Biochemist: How does a binder grip a surface where greasy leucines and methionines lie among charged side chains and exposed backbone? That is the problem posed by this site on an ANTAR domain-containing protein from Nocardia.

The target sequence is: MPGVGNMPPDGVDEAVVAAARQVIEQAKGAVMLVYSVDADHAFAILRTASQDTNIKLRDIAAAVVEELPEIGAPRDMEALRESLDRVLFRATTHQPHH

The starting minibinder, of 88 residues, is: LSPEDAGKLTPKEMKKFMKKIEKLLKKNASKSKAIKHLKDLFSKFISNFEAMVGEAEDAGDAELLTSAVLAGGGGLSVMIQFTNYLLN

Here is the predicted structure of the unmutated complex.
């Protein structure tokens, strides 16, 4: 946020900014693991999900991170992937005709 | 080590812990295809993590290294949770 060590403009709380960065980076790492992708691709997935839903990137990332503790099938990485698919990609409600 | 605390590790500490988890899954991989598949996913993640850290260190880019450590923490959190459920 303050890019060159200057004071943040309007008094933005540094702890809030740091927490947002942390959750986004944590979600990126989780996506890297579950989808077997590198960091740039993982970030693109999160960013696209944010853009497609009009939900802030930090909120997409928080949903990813919060989903992790709620996996009820501990031996089933496919269940985790399905949970992340719902958070990140939501079933398209378009009616692809044809 | 909690998932939250994993993001506070140095790159060397993260790699060490990741390798420990990978080795534990490797030791148990003959017991099920699910464990073997999980070990293979973790191995790919560790390789991607090492690439992130290596790129940041080669560039001397402290911000990029911070991003690598935080992302490593996110993946490590998943590794810990699944390993705990599978083996404990």

Structural biologist: The binder meets that surface with its third and fourth helices. The structures and binding outcomes here are all a model's predictions, not measurements. Each variant is compared with the working design, meaning the best so far.

Biochemist: What happens on changing the binder's alanine 71 to histidine?

Structural biologist: Ala71, in helix 4, only grazes the target's Glu25, Lys28, Gly29 and Met32. Predicted binding is weaker with histidine. No reliable bound arrangement emerges, perhaps because the ring lacks room against the target helix.

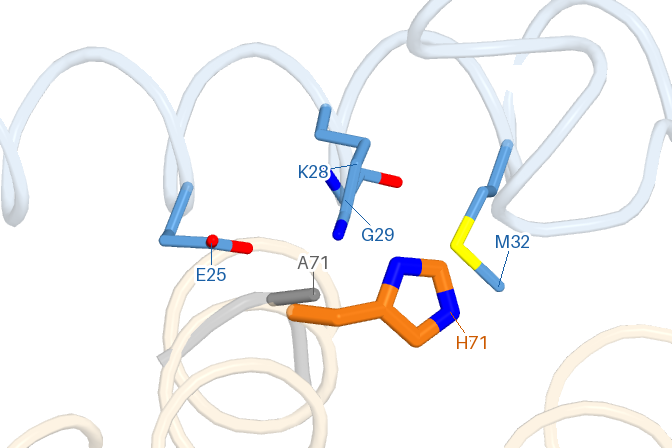
Alanine 71 to histidine, laid onto the earlier pose near target Glu25, Lys28, Gly29 and Met32, with the old side chain gray, the new orange and target residues blue. Dashes in these pictures mark polar contacts in a single prediction; the text counts only contacts that most of the models share.

Biochemist: And alanine 71 to tyrosine?

Structural biologist: It replaces the same light contacts, and it ranks worse. The model again cannot place the binder with confidence, which suggests a tight space. Alanine stays.

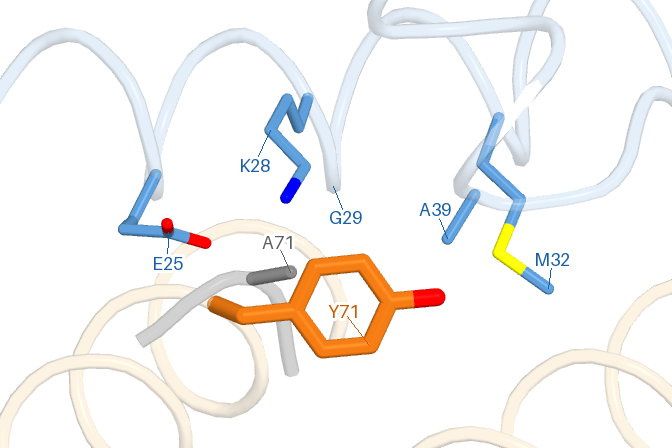
Alanine 71 to tyrosine, beside target Glu25, Lys28, Gly29 and Met32.

Biochemist: What about glutamine 81 to leucine, further along helix 4?

Structural biologist: Gln81 just brushes target Pro69. The variant ranks about the same. Leucine reaches target Leu68, and binder Lys44 gains a hydrogen bond to the backbone of target Ser36, but the added contacts bring no clear advantage, so glutamine remains.

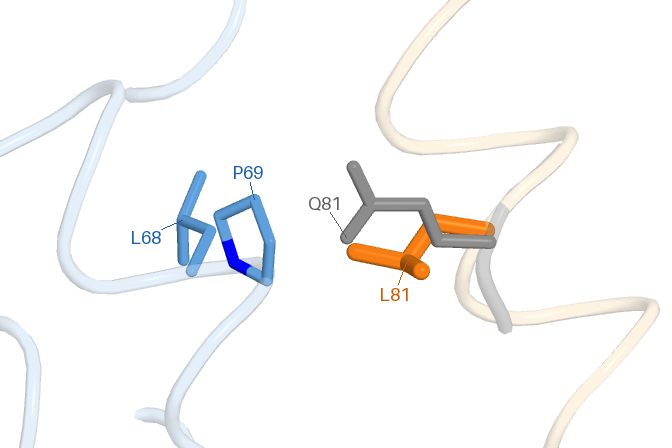
Glutamine 81 to leucine, with target Leu68 and Pro69.

Biochemist: In helix 3, how does phenylalanine 45 to valine fare?

Structural biologist: Phe45 lies across the target's Gly29, Met32 and Leu33. The substitution is computed to be unfavorable, and no dependable complex results. Glycine leaves a hollow on a helix surface, which a broad ring probably covers better than a short valine can.

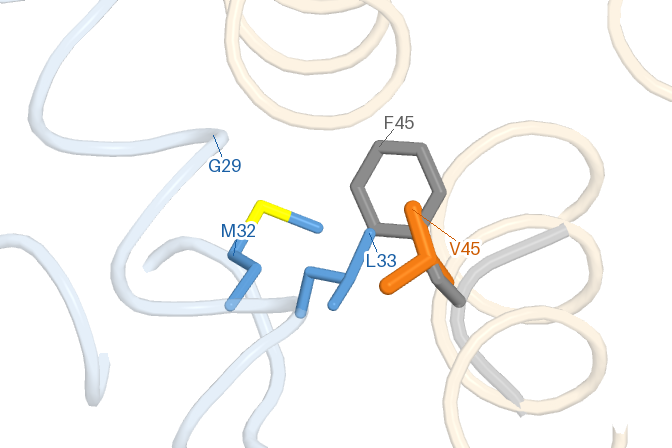
Phenylalanine 45 to valine, laid onto the earlier pose by target Gly29, Met32 and Leu33.

Biochemist: What does glycine 74 to phenylalanine do?

Structural biologist: Gly74, in helix 4, scarcely meets target Gln26, Gly29 and Ala30. Predicted binding is stronger, and this becomes the working design. The ring nestles against target Gln26, Ala30, Val65 and Pro69, probably filling space that glycine leaves empty. Other contacts shift too: target Met77 now touches binder His37 and no longer binder Phe82.

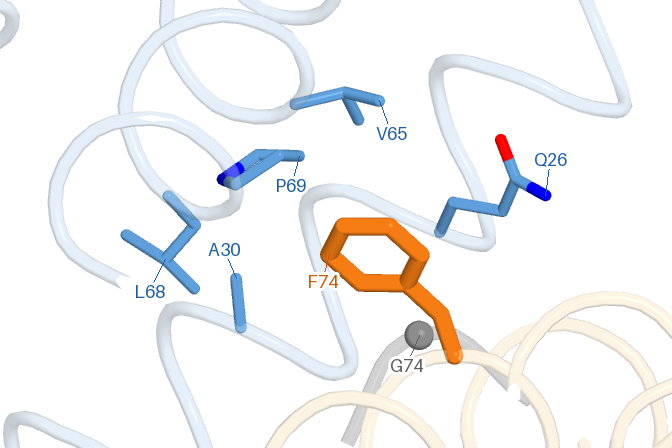
Glycine 74 to phenylalanine, among target Gln26, Ala30, Val65 and Pro69.

Biochemist: And serine 67 to lysine, on the same helix?

Structural biologist: Ser67 hydrogen-bonds to target Arg21 and Glu25. With lysine the design is far less likely to bind, by the model, and serine stays. There is no trustworthy pose to inspect, though a positive charge near that arginine may be repelled.

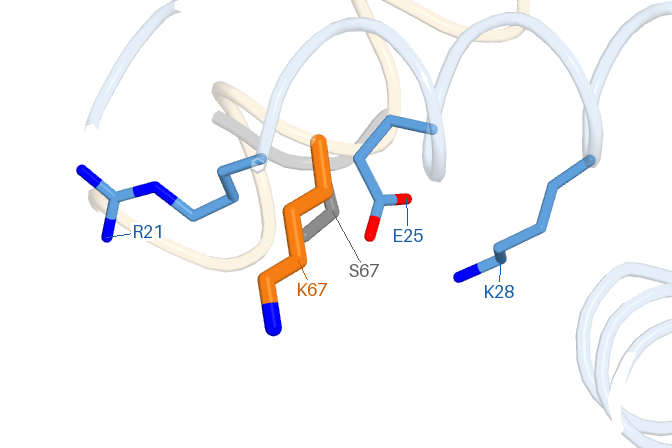
Serine 67 to lysine, near target Arg21, Glu25 and Lys28.

Biochemist: How about leucine 41 to asparagine?

Structural biologist: Leu41, in helix 3, rests on target Met77. The substitution is predicted to boost binding greatly, and it is carried forward. Asparagine still touches that methionine and also hydrogen-bonds to the backbone of target Leu33 and Val34. Backbone groups at the end of a helix often lack partners, which plausibly explains why an amide suits this spot. Elsewhere, binder Gln81 gains a hydrogen bond to the backbone of target Pro69.

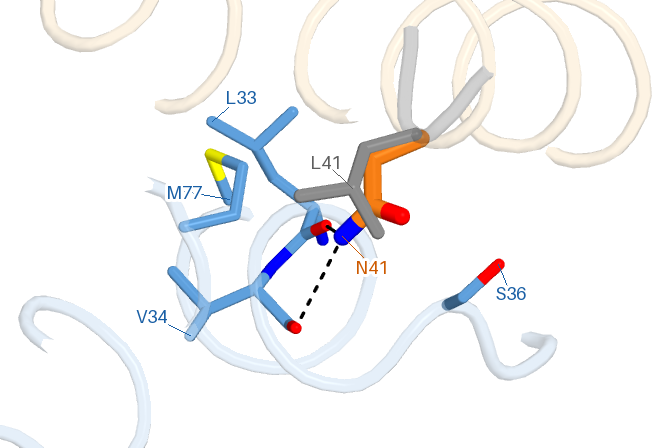
Leucine 41 to asparagine, with target Leu33, Val34 and Met77.

Biochemist: What follows from phenylalanine 82 to glutamate?

Structural biologist: Phe82, in helix 4, sits against target Pro74 and Leu80. The variant ranks far worse and is dropped. Glutamate reaches both residues and target Arg75 as well, but burying a charge among nonpolar groups is probably costly. Binder Gln81 also loses its backbone hydrogen bond, and binder Phe74 and Val78 lose some packing.

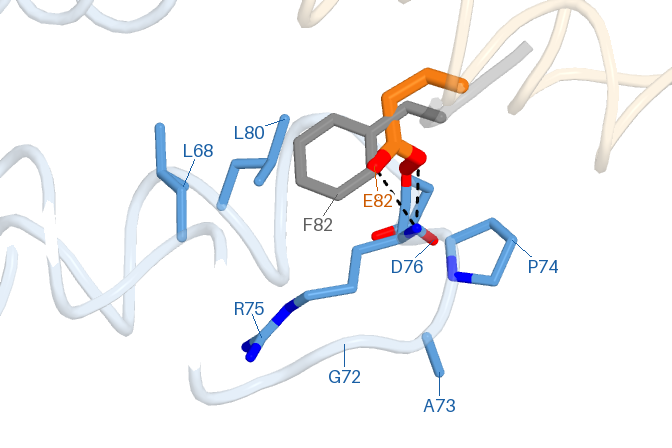
Phenylalanine 82 to glutamate, near target Pro74, Arg75 and Leu80.

Biochemist: Suppose histidine 37 to isoleucine comes together with asparagine 41 to tryptophan?

Structural biologist: Both helix 3 residues touch target Met77, and Asn41 makes its bonds to the target backbone. Predicted binding is much weaker, with no convincing pose, so neither is kept. Trading those bonds for a bulky ring could be responsible, but the two effects cannot be separated.

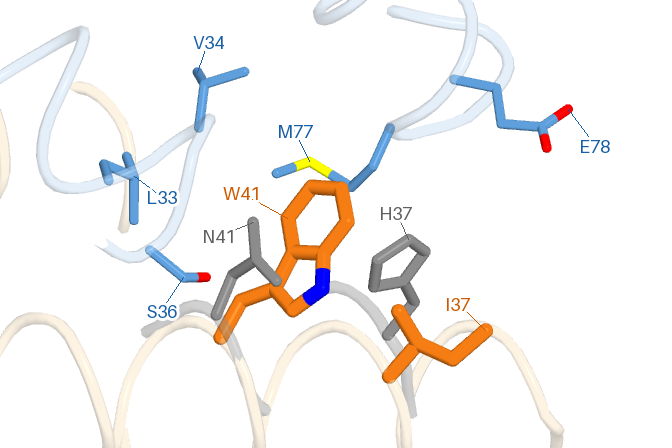
Histidine 37 to isoleucine and asparagine 41 to tryptophan, by target Leu33, Val34 and Met77.

Biochemist: What about valine 78 to leucine?

Structural biologist: Val78, in helix 4, contacts target Leu33 and Leu68. Leucine is computed to be favorable and joins the working design. It lies against target Ala30, Leu33 and Pro69, so its extra reach seems to fit this nonpolar patch. Leucine also tends to suit a helix better than valine does.

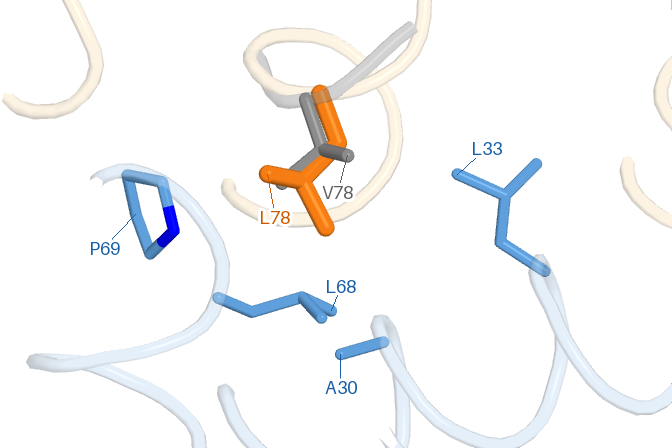
Valine 78 to leucine, among target Ala30, Leu33, Leu68 and Pro69.

Biochemist: And histidine 37 to glutamate, paired with phenylalanine 42 to valine?

Structural biologist: In helix 3, His37 leans on target Met77 and Phe42 on target Leu33. The pair ranks better, and both are carried forward. Glutamate keeps the methionine contact, valine hardly reaches the leucine, and a few neighboring contacts disappear. The contacts do not explain the gain, and neither substitution can take the credit alone.

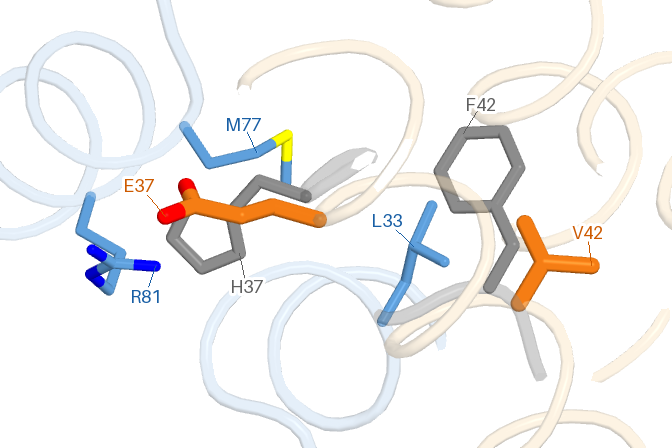
Histidine 37 to glutamate and phenylalanine 42 to valine, with target Leu33, Met77 and Arg81.

Biochemist: Back on helix 4, what does leucine 70 to asparagine do?

Structural biologist: Leu70 lies along target Gln22 and Glu25. Predicted binding is essentially unchanged, so leucine stays. Asparagine touches the same polar residues, suggesting that this position need not be greasy.

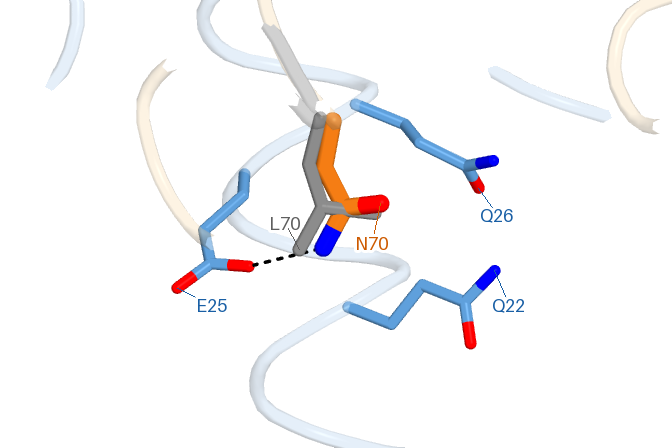
Leucine 70 to asparagine, beside target Gln22, Glu25 and Gln26.

Biochemist: And tyrosine 85 to phenylalanine?

Structural biologist: Tyr85, near the end of helix 4, covers the target loop at Gly72, Ala73 and Pro74. The ranking hardly moves, and tyrosine is retained. Phenylalanine covers the same stretch, so the hydroxyl appears dispensable.

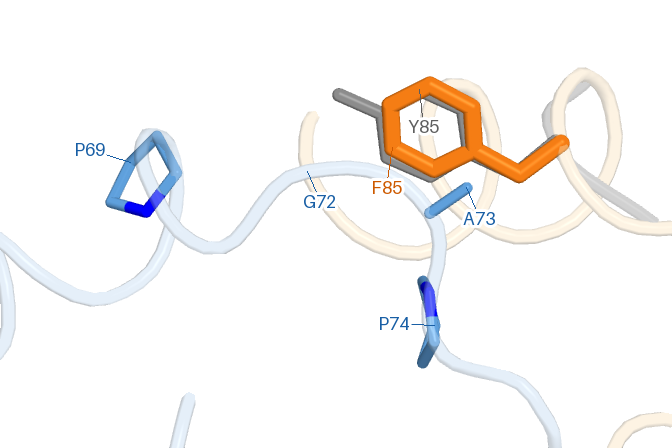
Tyrosine 85 to phenylalanine, against target Gly72, Ala73 and Pro74.

Biochemist: How does serine 67 to tyrosine compare?

Structural biologist: In the working design, Ser67 hydrogen-bonds to target Glu25. The variant is about as likely to bind, by the model, and is not adopted. Tyrosine bonds to target Arg21 instead and lies against both residues. Since a large side chain fits here, lysine's trouble is more plausibly charge than size.

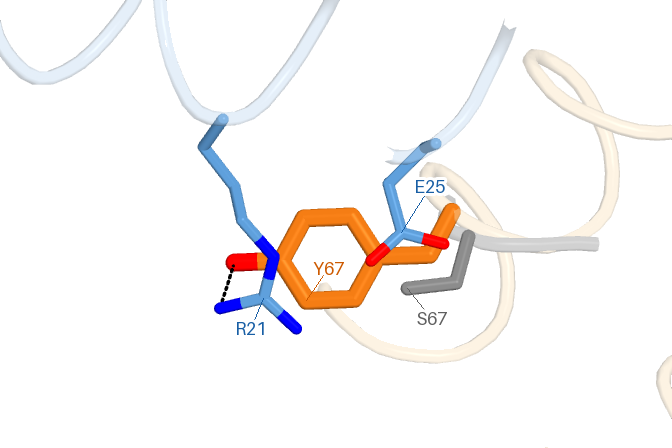
Serine 67 to tyrosine, with target Arg21 and Glu25.

Biochemist: What about alanine 71 to asparagine along with leucine 78 to tryptophan?

Structural biologist: Ala71 skims target Glu25, Gly29 and Met32, while Leu78 now rests on target Ala30 and Pro69. Together the substitutions are predicted to diminish binding, and both are set aside. Asparagine meets target Met32, while tryptophan bonds to the backbone of target Gln26 and spreads over the nonpolar patch. However, binder Ser67 loses its hydrogen bond, and binder Met52 and Phe74 lose some packing. Added bulk at either position may unsettle the surrounding fit.

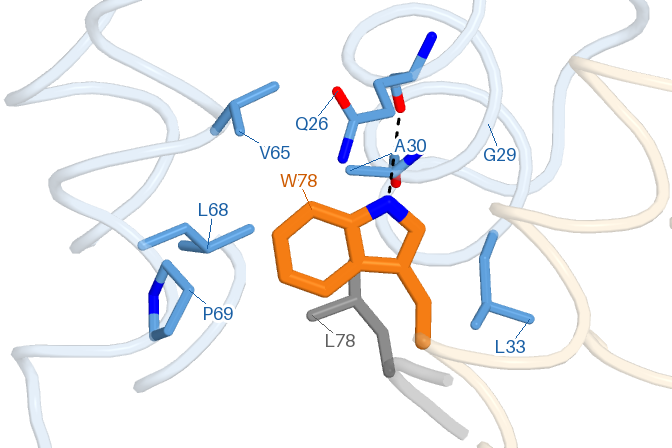
Leucine 78 to tryptophan, among target Gln26, Gly29, Ala30, Val65, Leu68 and Pro69.

Biochemist: And glutamate 37 to histidine with lysine 44 to alanine?

Structural biologist: On helix 3, Glu37 touches target Met77, and Lys44 only just reaches target Ser36. This variant ranks worse and is not kept. The new residues make much the same contacts, leaving the cause unclear. The result fits a preference for glutamate at 37 but does not isolate it.

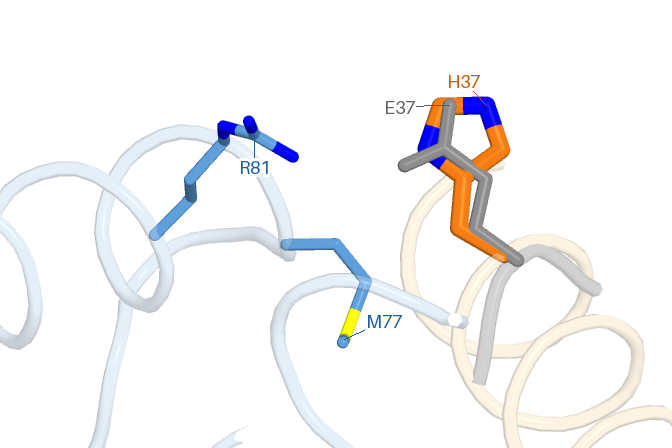
Glutamate 37 to histidine, near target Met77 and Arg81.

Biochemist: What happens with glutamine 81 to tyrosine?

Structural biologist: Gln81 now sits against target Pro69 and hydrogen-bonds to its backbone. Tyrosine is computed to be unfavorable, so glutamine stays. Both interactions survive, but binder Tyr85 loses touch with target Pro74. The added ring may disturb its neighbor one helical turn away.

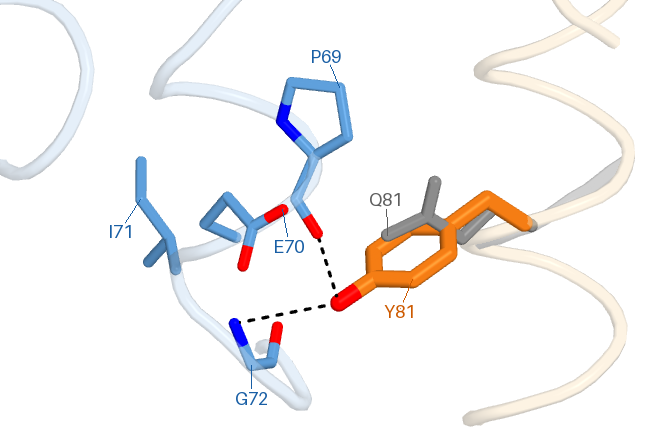
Glutamine 81 to tyrosine, beside target Pro69, Glu70, Ile71 and Gly72.

Biochemist: How about lysine 44 to leucine on its own?

Structural biologist: Lys44 has only a glancing contact with target Ser36. Predicted binding stays about level, and lysine remains. Leucine settles more closely on that serine, but a small polar residue probably offers it little nonpolar surface to bury.

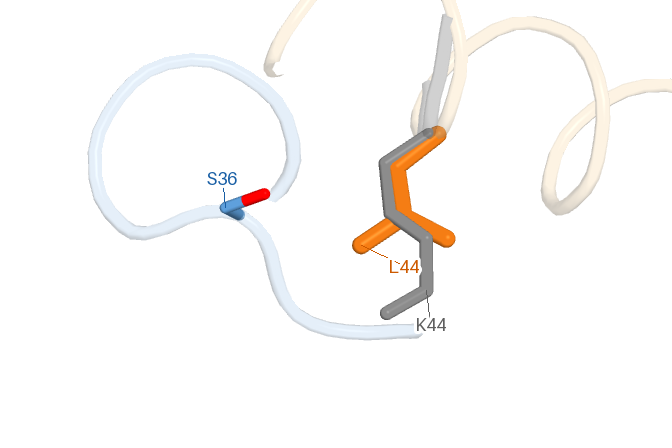
Lysine 44 to leucine, next to target Ser36.

Biochemist: And asparagine 41 to leucine with valine 42 to leucine?

Structural biologist: Asn41 bonds to the backbone of target Leu33 and Val34, while Val42 grazes that same Leu33. The pair makes the design less likely to bind, by the model. Leu41 touches target Met77 but cannot form those bonds, and Leu42 still makes little contact. Losing the amide is the likely cause, given the earlier single substitution at 41, though Leu42 may contribute.

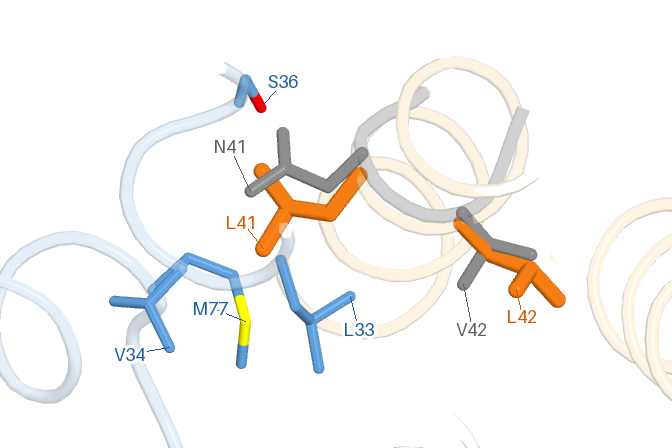
Asparagine 41 to leucine and valine 42 to leucine, with target Leu33, Val34 and Met77.

Biochemist: Which design ranks best overall?

Structural biologist: The one combining glycine 74 to phenylalanine, leucine 41 to asparagine, valine 78 to leucine, histidine 37 to glutamate and phenylalanine 42 to valine. Its predicted binding is far stronger than that of the starting design, and its interface is modelled with confidence.

Its sequence is: LSPEDAGKLTPKEMKKFMKKIEKLLKKNASKSKAIKELKDNVSKFISNFEAMVGEAEDAGDAELLTSAVLAGGFGLSLMIQFTNYLLN

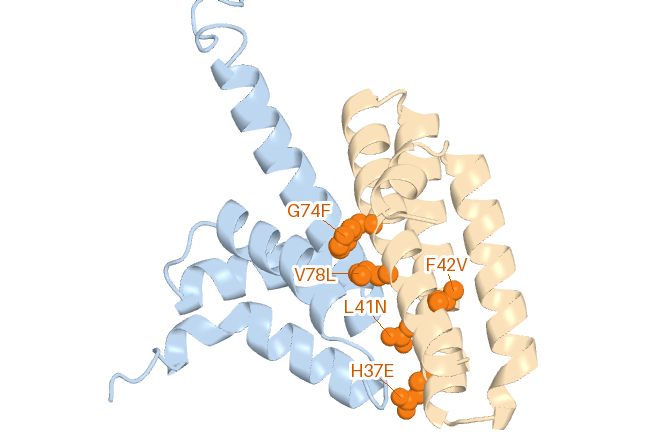
The whole final complex, with the target pale blue, the binder pale orange and side chains that differ from the start as orange spheres.

Biochemist: So what does this target want from a binder?

Structural biologist: The predictions favor a nonpolar core with well-placed polar groups around it. In the core, binder Phe45 covers target Gly29, Met32 and Leu33, binder Phe74 and Leu78 share target Ala30 and Pro69, and binder Phe82 meets target Leu33 and Leu80. At the edge, they favor asparagine at binder position 41, bonding to the target backbone. Binder Gln81 makes a similar bond, and Glu37 and Val42 are favored as a pair.

There is latitude elsewhere on the binder: serine or tyrosine at 67, leucine or asparagine at 70, lysine or leucine at 44, and tyrosine or phenylalanine at 85. The predictions argue against enlarging Ala71, shrinking Phe45, or placing lysine at 67, tyrosine at 81 or glutamate at 82. Tryptophan at 41 or 78 is also suspect, although each appears only alongside another substitution.